# Tuning a nanobody against bacterial cytidine deaminase

The surface this nanobody covers on bacterial cytidine deaminase is made mostly of loops, with several positively charged side chains. Every structure and outcome here is computed from models of the interface, not measured.

Target: MDIKKDNAMYMEIALLTSKRSYAKRLKVGCVIVKNHSIISFGWNGMPTGYDNCCEDEVDGKLITKPEVQHAELNAIAKLAQNGYSSEGAKIFITHSPCLHCSLLIQKCGIKEVYYHTTYRSSDGLEFLKKSGIKVEQL

Starting nanobody: QVQLVESGGGLVQSGDSLRLSCTASGRTSSIGGMGWYRQAPGKRRELVADIIVGKSPEYADSVKGRFTISRDNTKDTVYLQMNSLKPEDTAVYYCNADEDRGKKNYWGKGTQVTVSS

Predicted starting complex, target first:
């Protein structure tokens, strides 16, 4: 069993998943894996039942609407909706999680967090490490 | 709260160069994107260039090859190197920073760039 090859594959799936996002500003993807199976995935976007456009143009800039949900939130919420447990799972995120999402990840029993691109803030990653969760950049 | 301060604007002649700077202060640790926008009299504000973490810099077509955006994360500063300036580049140049993946935005007061013939 080649854990490094498996984790690399799951990150590539998270990257592919991010392409489903209608967000023009930043596309984020997320995959949750347990027992060698993808148990959830998500991308950032508008809530179910809303128009898919994620930005308003204000003063020449595309500004992300406040209702746009993070990929991590969408993936985790789908598990709750479907009644599937993330206890002991791995999560693969195209971008490092913020503190708010990191708190959610920890509370869901996720034990390993993998990310591709780092935001400048490290508050979420530091919280995860302090909580004994494995954190690795791929 | 984040405050943005631009500098480096001025009056120059066609063909000249200028370098704009924008320094962020306050709670800057969550800033994910910074960029430059400009507004000429009677026109809408438009993107000039931006840098978003994890993406290649983007440029307006009208400035490609002439302008270069760069960012120094250690100083919370973004720069715009403007070469081969034209009268059409005359505008107020505004710095923008965002956080929360583009949801929360901050604008500077702007700096005037005037390019004479």
């Amino acid at each position: 069993m080649d854990i490094k090859k498996d984790n690399a594959m799951y990150m590539e799936i998270a990257l592919l998943t991010s392409k489903r996002s209608y967000a023009k500003r930043l596309k984020v993807g997320c995959v949750i894996v347990k027992n060698h199976s993808i148990i959830s995935f998500g991308w950032n976007g508008m809530p179910t039942g809303y128009d898919n456009c994620c930005e308003d143009e204000v003063d020449g800039k595309l500004i992300t609407k406040p209702e746009v949900q993070h990929a991590e939130l969408n993936a985790i919420a789908k598990l709750a909706q479907n009644g599937y447990s993330s206890e002991g799972a791995k999560i693969f995120i195209t971008h490092s999680p913020c503190l708010h999402c990191s708190l959610l990840i920890q509370k869901c029993g996720i034990k390993e967090v993998y990310y591709h691109t780092t935001y400048r803030s490290s508050d979420g990653l530091e919280f995860l490490k302090k909580s004994g969760i494995k954190v690795e950049q791929l | 709260q984040v405050q943005l301060v631009e500098s480096g604007g001025g009056l120059v002649q066609s063909g000249d160069s200028l370098r704009l700077s924008c320094t962020a202060s306050g709670r800057t640790s969550s800033i994910g994107g910074m960029g430059w926008y400009r507004q000429a009299p009677g026109k809408r504000r438009e993107l000039v260039a931006d840098i978003i973490v994890g993406k290649s810099p983007e440029y307006a077509d009208s400035v490609k090859g002439r302008f270069t955006i760069s960012r120094d994360n250690t100083k919370d500063t973004v720069y715009l190197q403007m070469n081969s300036l034209k009268p059409e580049d005359t505008a107020v140049y505004y710095c923008n920073a965002d956080e929360d993946r583009g949801k929360k935005n901050y604008w500077g007061k702007g700096t005037q760039v005037t390019v004479s013939s």

Numbering is sequential along each chain, not by an antibody scheme. Mutations are always in the binder, and each design is built on the current lead, initially the starting nanobody.

## Design 1

Do S29N and R101E sacrifice binding strength?

Prediction: No, strength improves, and this becomes the current lead.

In CDR3, R101 lies against target L26, V28, H70 and Y119 and forms a salt bridge with E72. The shorter glutamate gives up the bridge and some packing but hydrogen-bonds to target N44 and, through its backbone, Y119. In CDR1, N29 keeps serine's backbone bond to target S121. The new polar contacts may explain the gain, though neither mutation is tested alone.

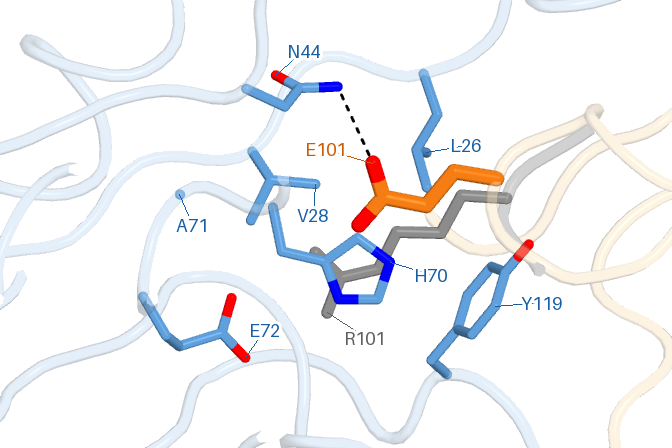
R101E, with the old side chain gray, the new one orange, and target residues including L26, N44 and E72 blue. In every panel, a dashed line is a polar contact in that particular model; the text counts only contacts that most of the models share.

## Design 2

Do S30G and I31V improve complementarity with the target?

Prediction: No, binding worsens, and the current lead stays.

Both CDR1 residues only graze the target's Y119–S121 stretch, and their smaller replacements reach less of it. Despite some gains elsewhere, binder D100 loses its hydrogen bond to target H70, and binder E101 its bonds to target N44 and Y119. Trimming CDR1 may unsettle CDR3.

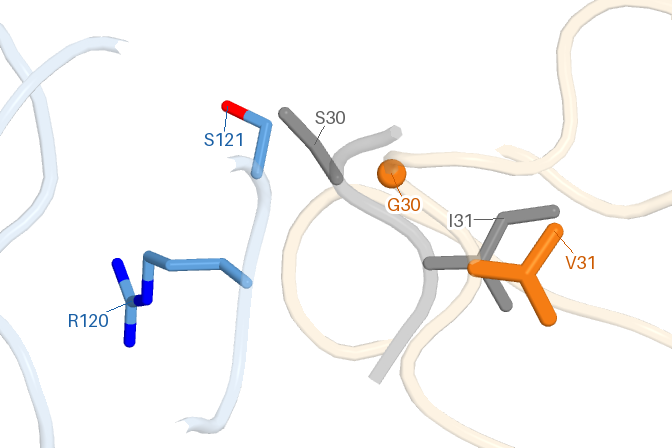
S30G and I31V beside target R120 and S121.

## Design 3

Would G32K with K103I make a stronger or a weaker candidate?

Prediction: Much weaker, with no reliable placement on the target.

In CDR3, K103 lies along target T64, P66 and V68, hydrogen-bonding to the backbone of the last two. Isoleucine's side chain cannot make such bonds. In CDR1, lysine adds bulk and charge where G32 skims target Y119. Either could be responsible.

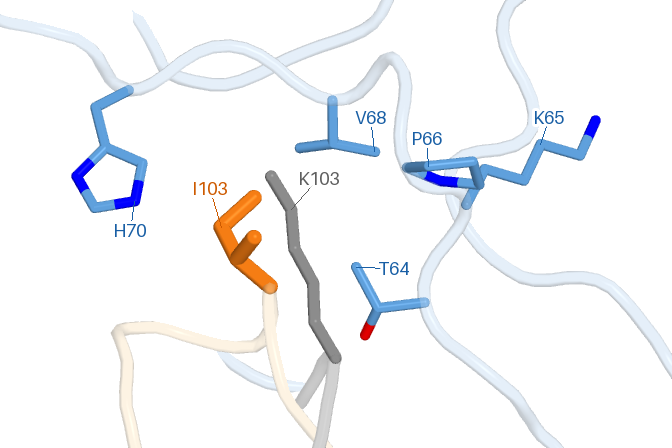
K103I with target T64, P66 and V68.

## Design 4

Do D50G and G102V impair binding?

Prediction: Yes, severely, and the model finds no convincing complex.

In the current lead, CDR2's D50 has no steady target contact, though it pairs with target R25 in the starting design. CDR3's G102 bonds backbone to backbone with target T64. A branched valine may crowd that close approach, and removing the acid may also matter.

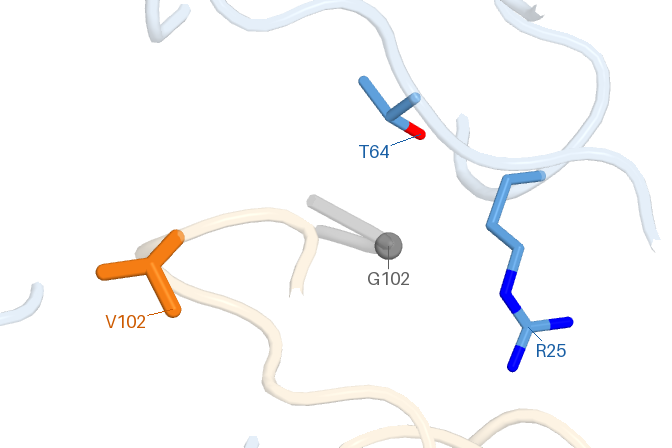
G102V, laid onto the earlier design's pose, near target R25 and T64.

## Design 5

Would swapping the current lead for the N96R, E101K variant improve our hit?

Prediction: No, it is a major setback, leaving the binding mode uncertain.

Binder N96 hydrogen-bonds to target K61, so arginine there could bring like charges together. Lysine reverses the charge of binder E101, the partner of target N44. Since the starting design docks with R101, positive charge at 101 is unlikely to be the whole explanation.

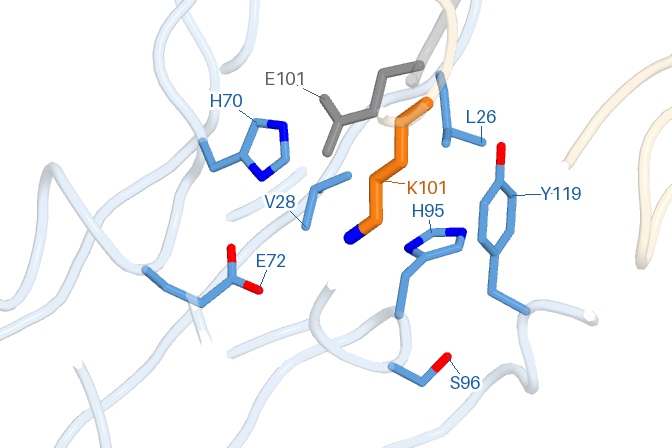
E101K among target L26, H70, E72 and Y119.

## Design 6

Do N29G and D98E cost binding strength?

Prediction: No, strength rises, and this is the new current lead.

Binder G29 keeps the backbone pairing with target S121 and adds a further hydrogen bond to it, perhaps helped by glycine's flexibility. In CDR3, E98 retains aspartate's salt bridges with target R25 and K61, and its extra length may ease that reach.

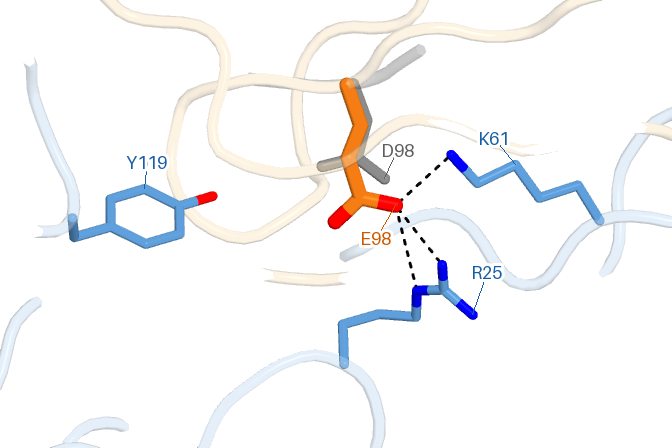
D98E with target R25 and K61.

## Design 7

Do I52V and K55G give a better fit to the target?

Prediction: No, binding is far worse, and no trustworthy pose emerges.

In CDR2, I52 brushes target R25 and L26, while K55 hydrogen-bonds to the backbone of target K24 and R25. Valine shortens the first side chain and glycine removes the second, which together may loosen the hold on this loop.

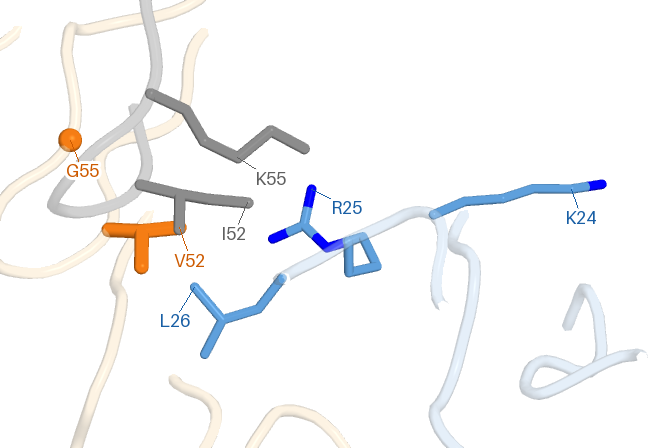
K55G and I52V beside target K24, R25 and L26.

## Design 8

Is the I51W, E99I, E101Q variant a stronger or a weaker candidate?

Prediction: Stronger, it seems, and it takes over as the current lead.

Binder Q101 keeps the contacts with target L26, N44 and T64, so that role apparently needs no charge, though the bond to target Y119 goes. Neither W51 in CDR2 nor I99 in CDR3 steadily touches the target. Binder K55 loses its bond to target R25, but binder T28 and G29 gain hydrogen bonds to target R120. That firmer CDR1 contact may help, although no single mutation can be credited.

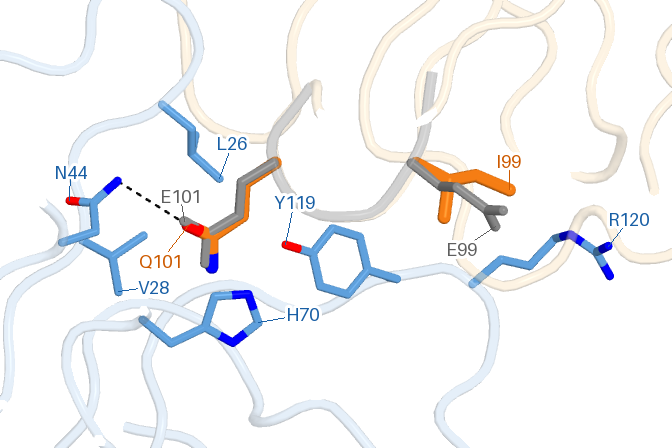
E101Q and E99I near target L26, N44, Y119 and R120.

## Design 9

Do I52S, G54N and N105Q weaken binding?

Prediction: Yes, greatly, and the nanobody cannot be docked with confidence.

Serine removes the hydrocarbon that binder I52 rests against target R25, and asparagine adds bulk where binder G54 skirts target T117. In CDR3, N105 hydrogen-bonds to target K61 and touches I63, a spacing that the longer glutamine may miss. The three effects cannot be separated.

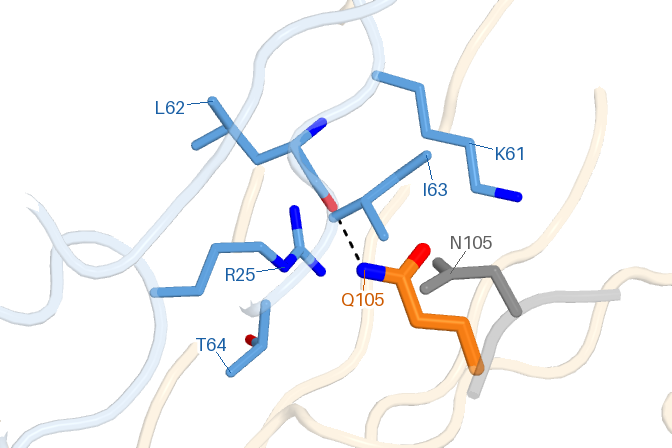
N105Q near target K61 and I63.

## Design 10

Would adopting G29E and Q101T improve our hit?

Prediction: No, it is a large step back.

Binder T101 still touches target L26 and gains a backbone bond to Y119, but seems too short to bond with N44. Binder E29 keeps its link to target S121, yet both it and binder T28 lose their bonds to target R120. An acid near that arginine yields no salt bridge.

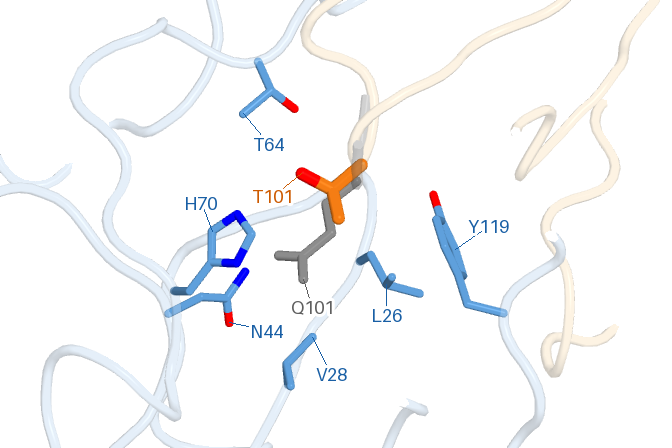
Q101T with target L26, N44, T64 and Y119.

## Design 11

Do G32Q and E98L sacrifice binding strength?

Prediction: Yes, heavily, with no dependable bound arrangement.

Leucine cannot replace the salt bridges from binder E98 to target R25 and K61, probably leaving those charges less well satisfied. Glutamine at binder position 32 also adds bulk near target Y119 and may share the blame.

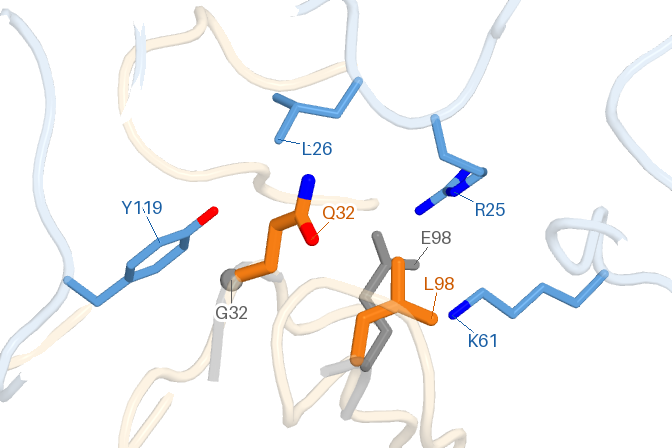
E98L and G32Q, laid onto the earlier design's pose, near target R25, K61 and Y119.

## Design 12

Do W51I, I52F and Q101Y improve complementarity?

Prediction: No, binding worsens sharply.

Binder position 51 still has no steady contact, and F52 meets target R25 as isoleucine does. Binder Y101 spreads across target L26, V28, H70 and Y119 but loses the N44 bond. CDR1's bonds to target R120 and the contact of framework R45 with target D59 also go. Extra packing apparently fails to compensate.

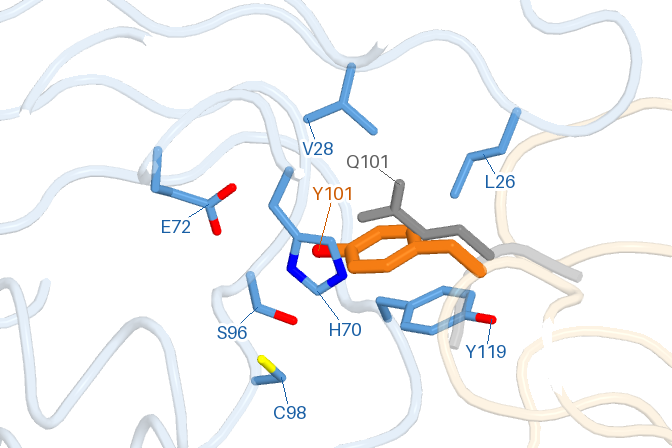
Q101Y among target L26, V28, H70 and Y119.

## Design 13

Would I52V, G54E and G102A make a stronger or a weaker candidate?

Prediction: Far weaker, it seems.

Binder V52 retreats from target R25, while binder E54 settles against target T117. Binder A102 keeps the backbone bond to target T64 and adds contact with R25. Binder T28 loses its bond to target R120. These modest shifts do not readily explain so large a drop.

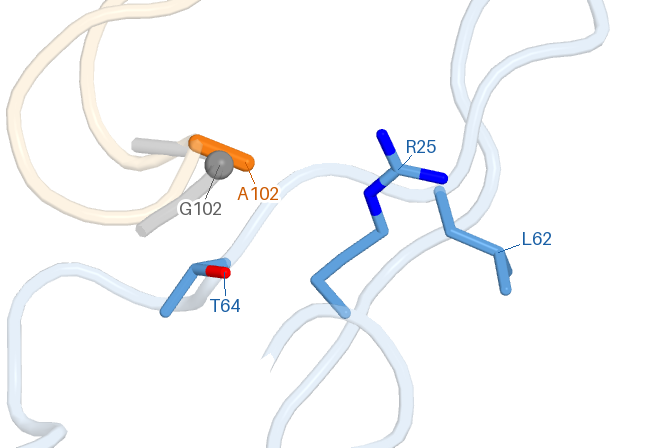
G102A between target R25 and T64.

## Design 14

Do G32S, G54M and K103Y impair binding?

Prediction: Yes, binding is badly impaired.

Each adds packing: binder S32 against target Y119, binder M54 against target H95, H116 and T117, and binder Y103 against target K65 and H70. However, position 103 loses its hydrogen bond to target P66, binder G29 its bonds to target R120 and S121, and binder D100 its bond to target H70. The added bulk may displace these polar contacts.

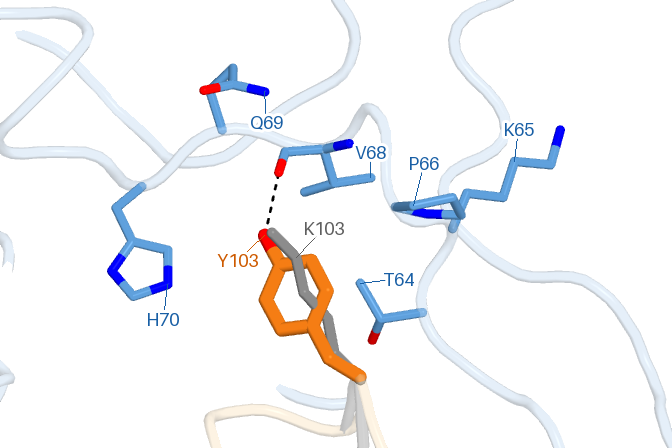
K103Y along target T64, K65, P66, V68 and H70.

## Design 15

Would switching to the G32E, I52L variant improve our hit?

Prediction: No, it is a setback.

Binder E32 only skims target Y119, as glycine does, while binder L52 extends its packing from target R25 to L26. Binder I31 and V53 gain contacts too. But binder G29 loses its backbone bonds to target R120 and S121, and framework Y37 leaves target G60, losses that seem to outweigh the gains.

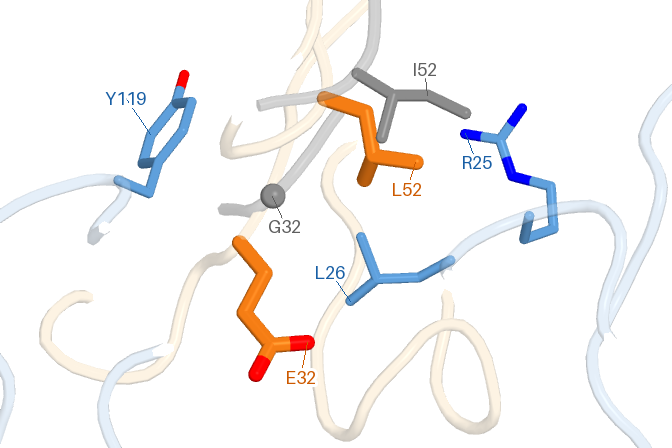
I52L and G32E near target R25, L26 and Y119.

## Design 16

Do G29S and Q101R, both starting residues, give up binding strength?

Prediction: Yes, strength falls.

Binder R101 regains the salt bridge with target E72 and bonds to the backbone of H95 and S96, but loses N44. Binder S29 only grazes target S121 through D123, without glycine's backbone bonds. Either loss could explain the decline.

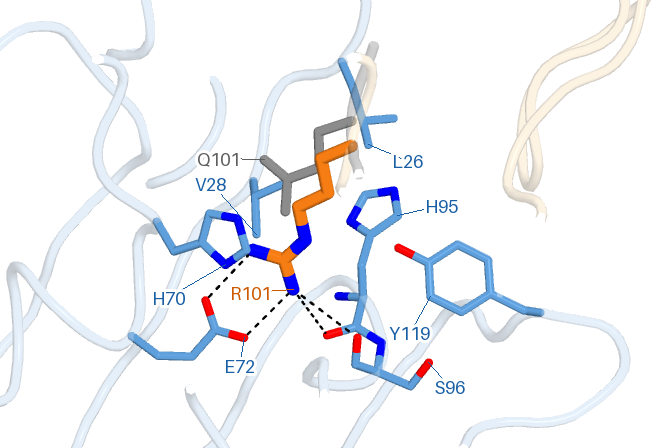
Q101R with target H70, E72, H95 and S96.

## The overall best design

Design 8 is the best, with a confidently modelled interface and far better predicted binding than the start. It carries S29G, I51W, D98E, E99I and R101Q.

Final nanobody: QVQLVESGGGLVQSGDSLRLSCTASGRTGSIGGMGWYRQAPGKRRELVADWIVGKSPEYADSVKGRFTISRDNTKDTVYLQMNSLKPEDTAVYYCNAEIDQGKKNYWGKGTQVTVSS

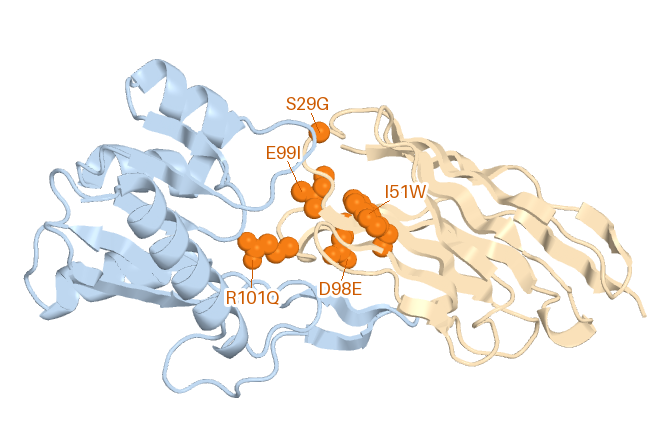
The final complex, with the target pale blue, the binder pale orange, and side chains that differ from the start as orange spheres.

## What this target wants

Since every design combines mutations, these preferences are inferred. The predictions favor acids facing the target's positive charges: binder E98 with target R25 and K61, binder D50 with target R25, and binder D76 with target R120. Binder N96, N105, Y37 and W107 also surround target K61.

In CDR3, they favor glutamine or glutamate at 101 to reach target N44, aspartate at 100 for target H70, glycine at 102 against target T64, and lysine at 103 for the backbone of target P66 and V68. In CDR1, they favor T28 and a flexible G29 bonding to target R120 and S121. In CDR2, they favor isoleucine at 52 against target R25.

The predictions argue against removing the acid at binder position 98, placing arginine at 96, or adding side chains at glycines 32, 54 and 102. Above all, they discourage trading hydrogen bonds for bulkier packing.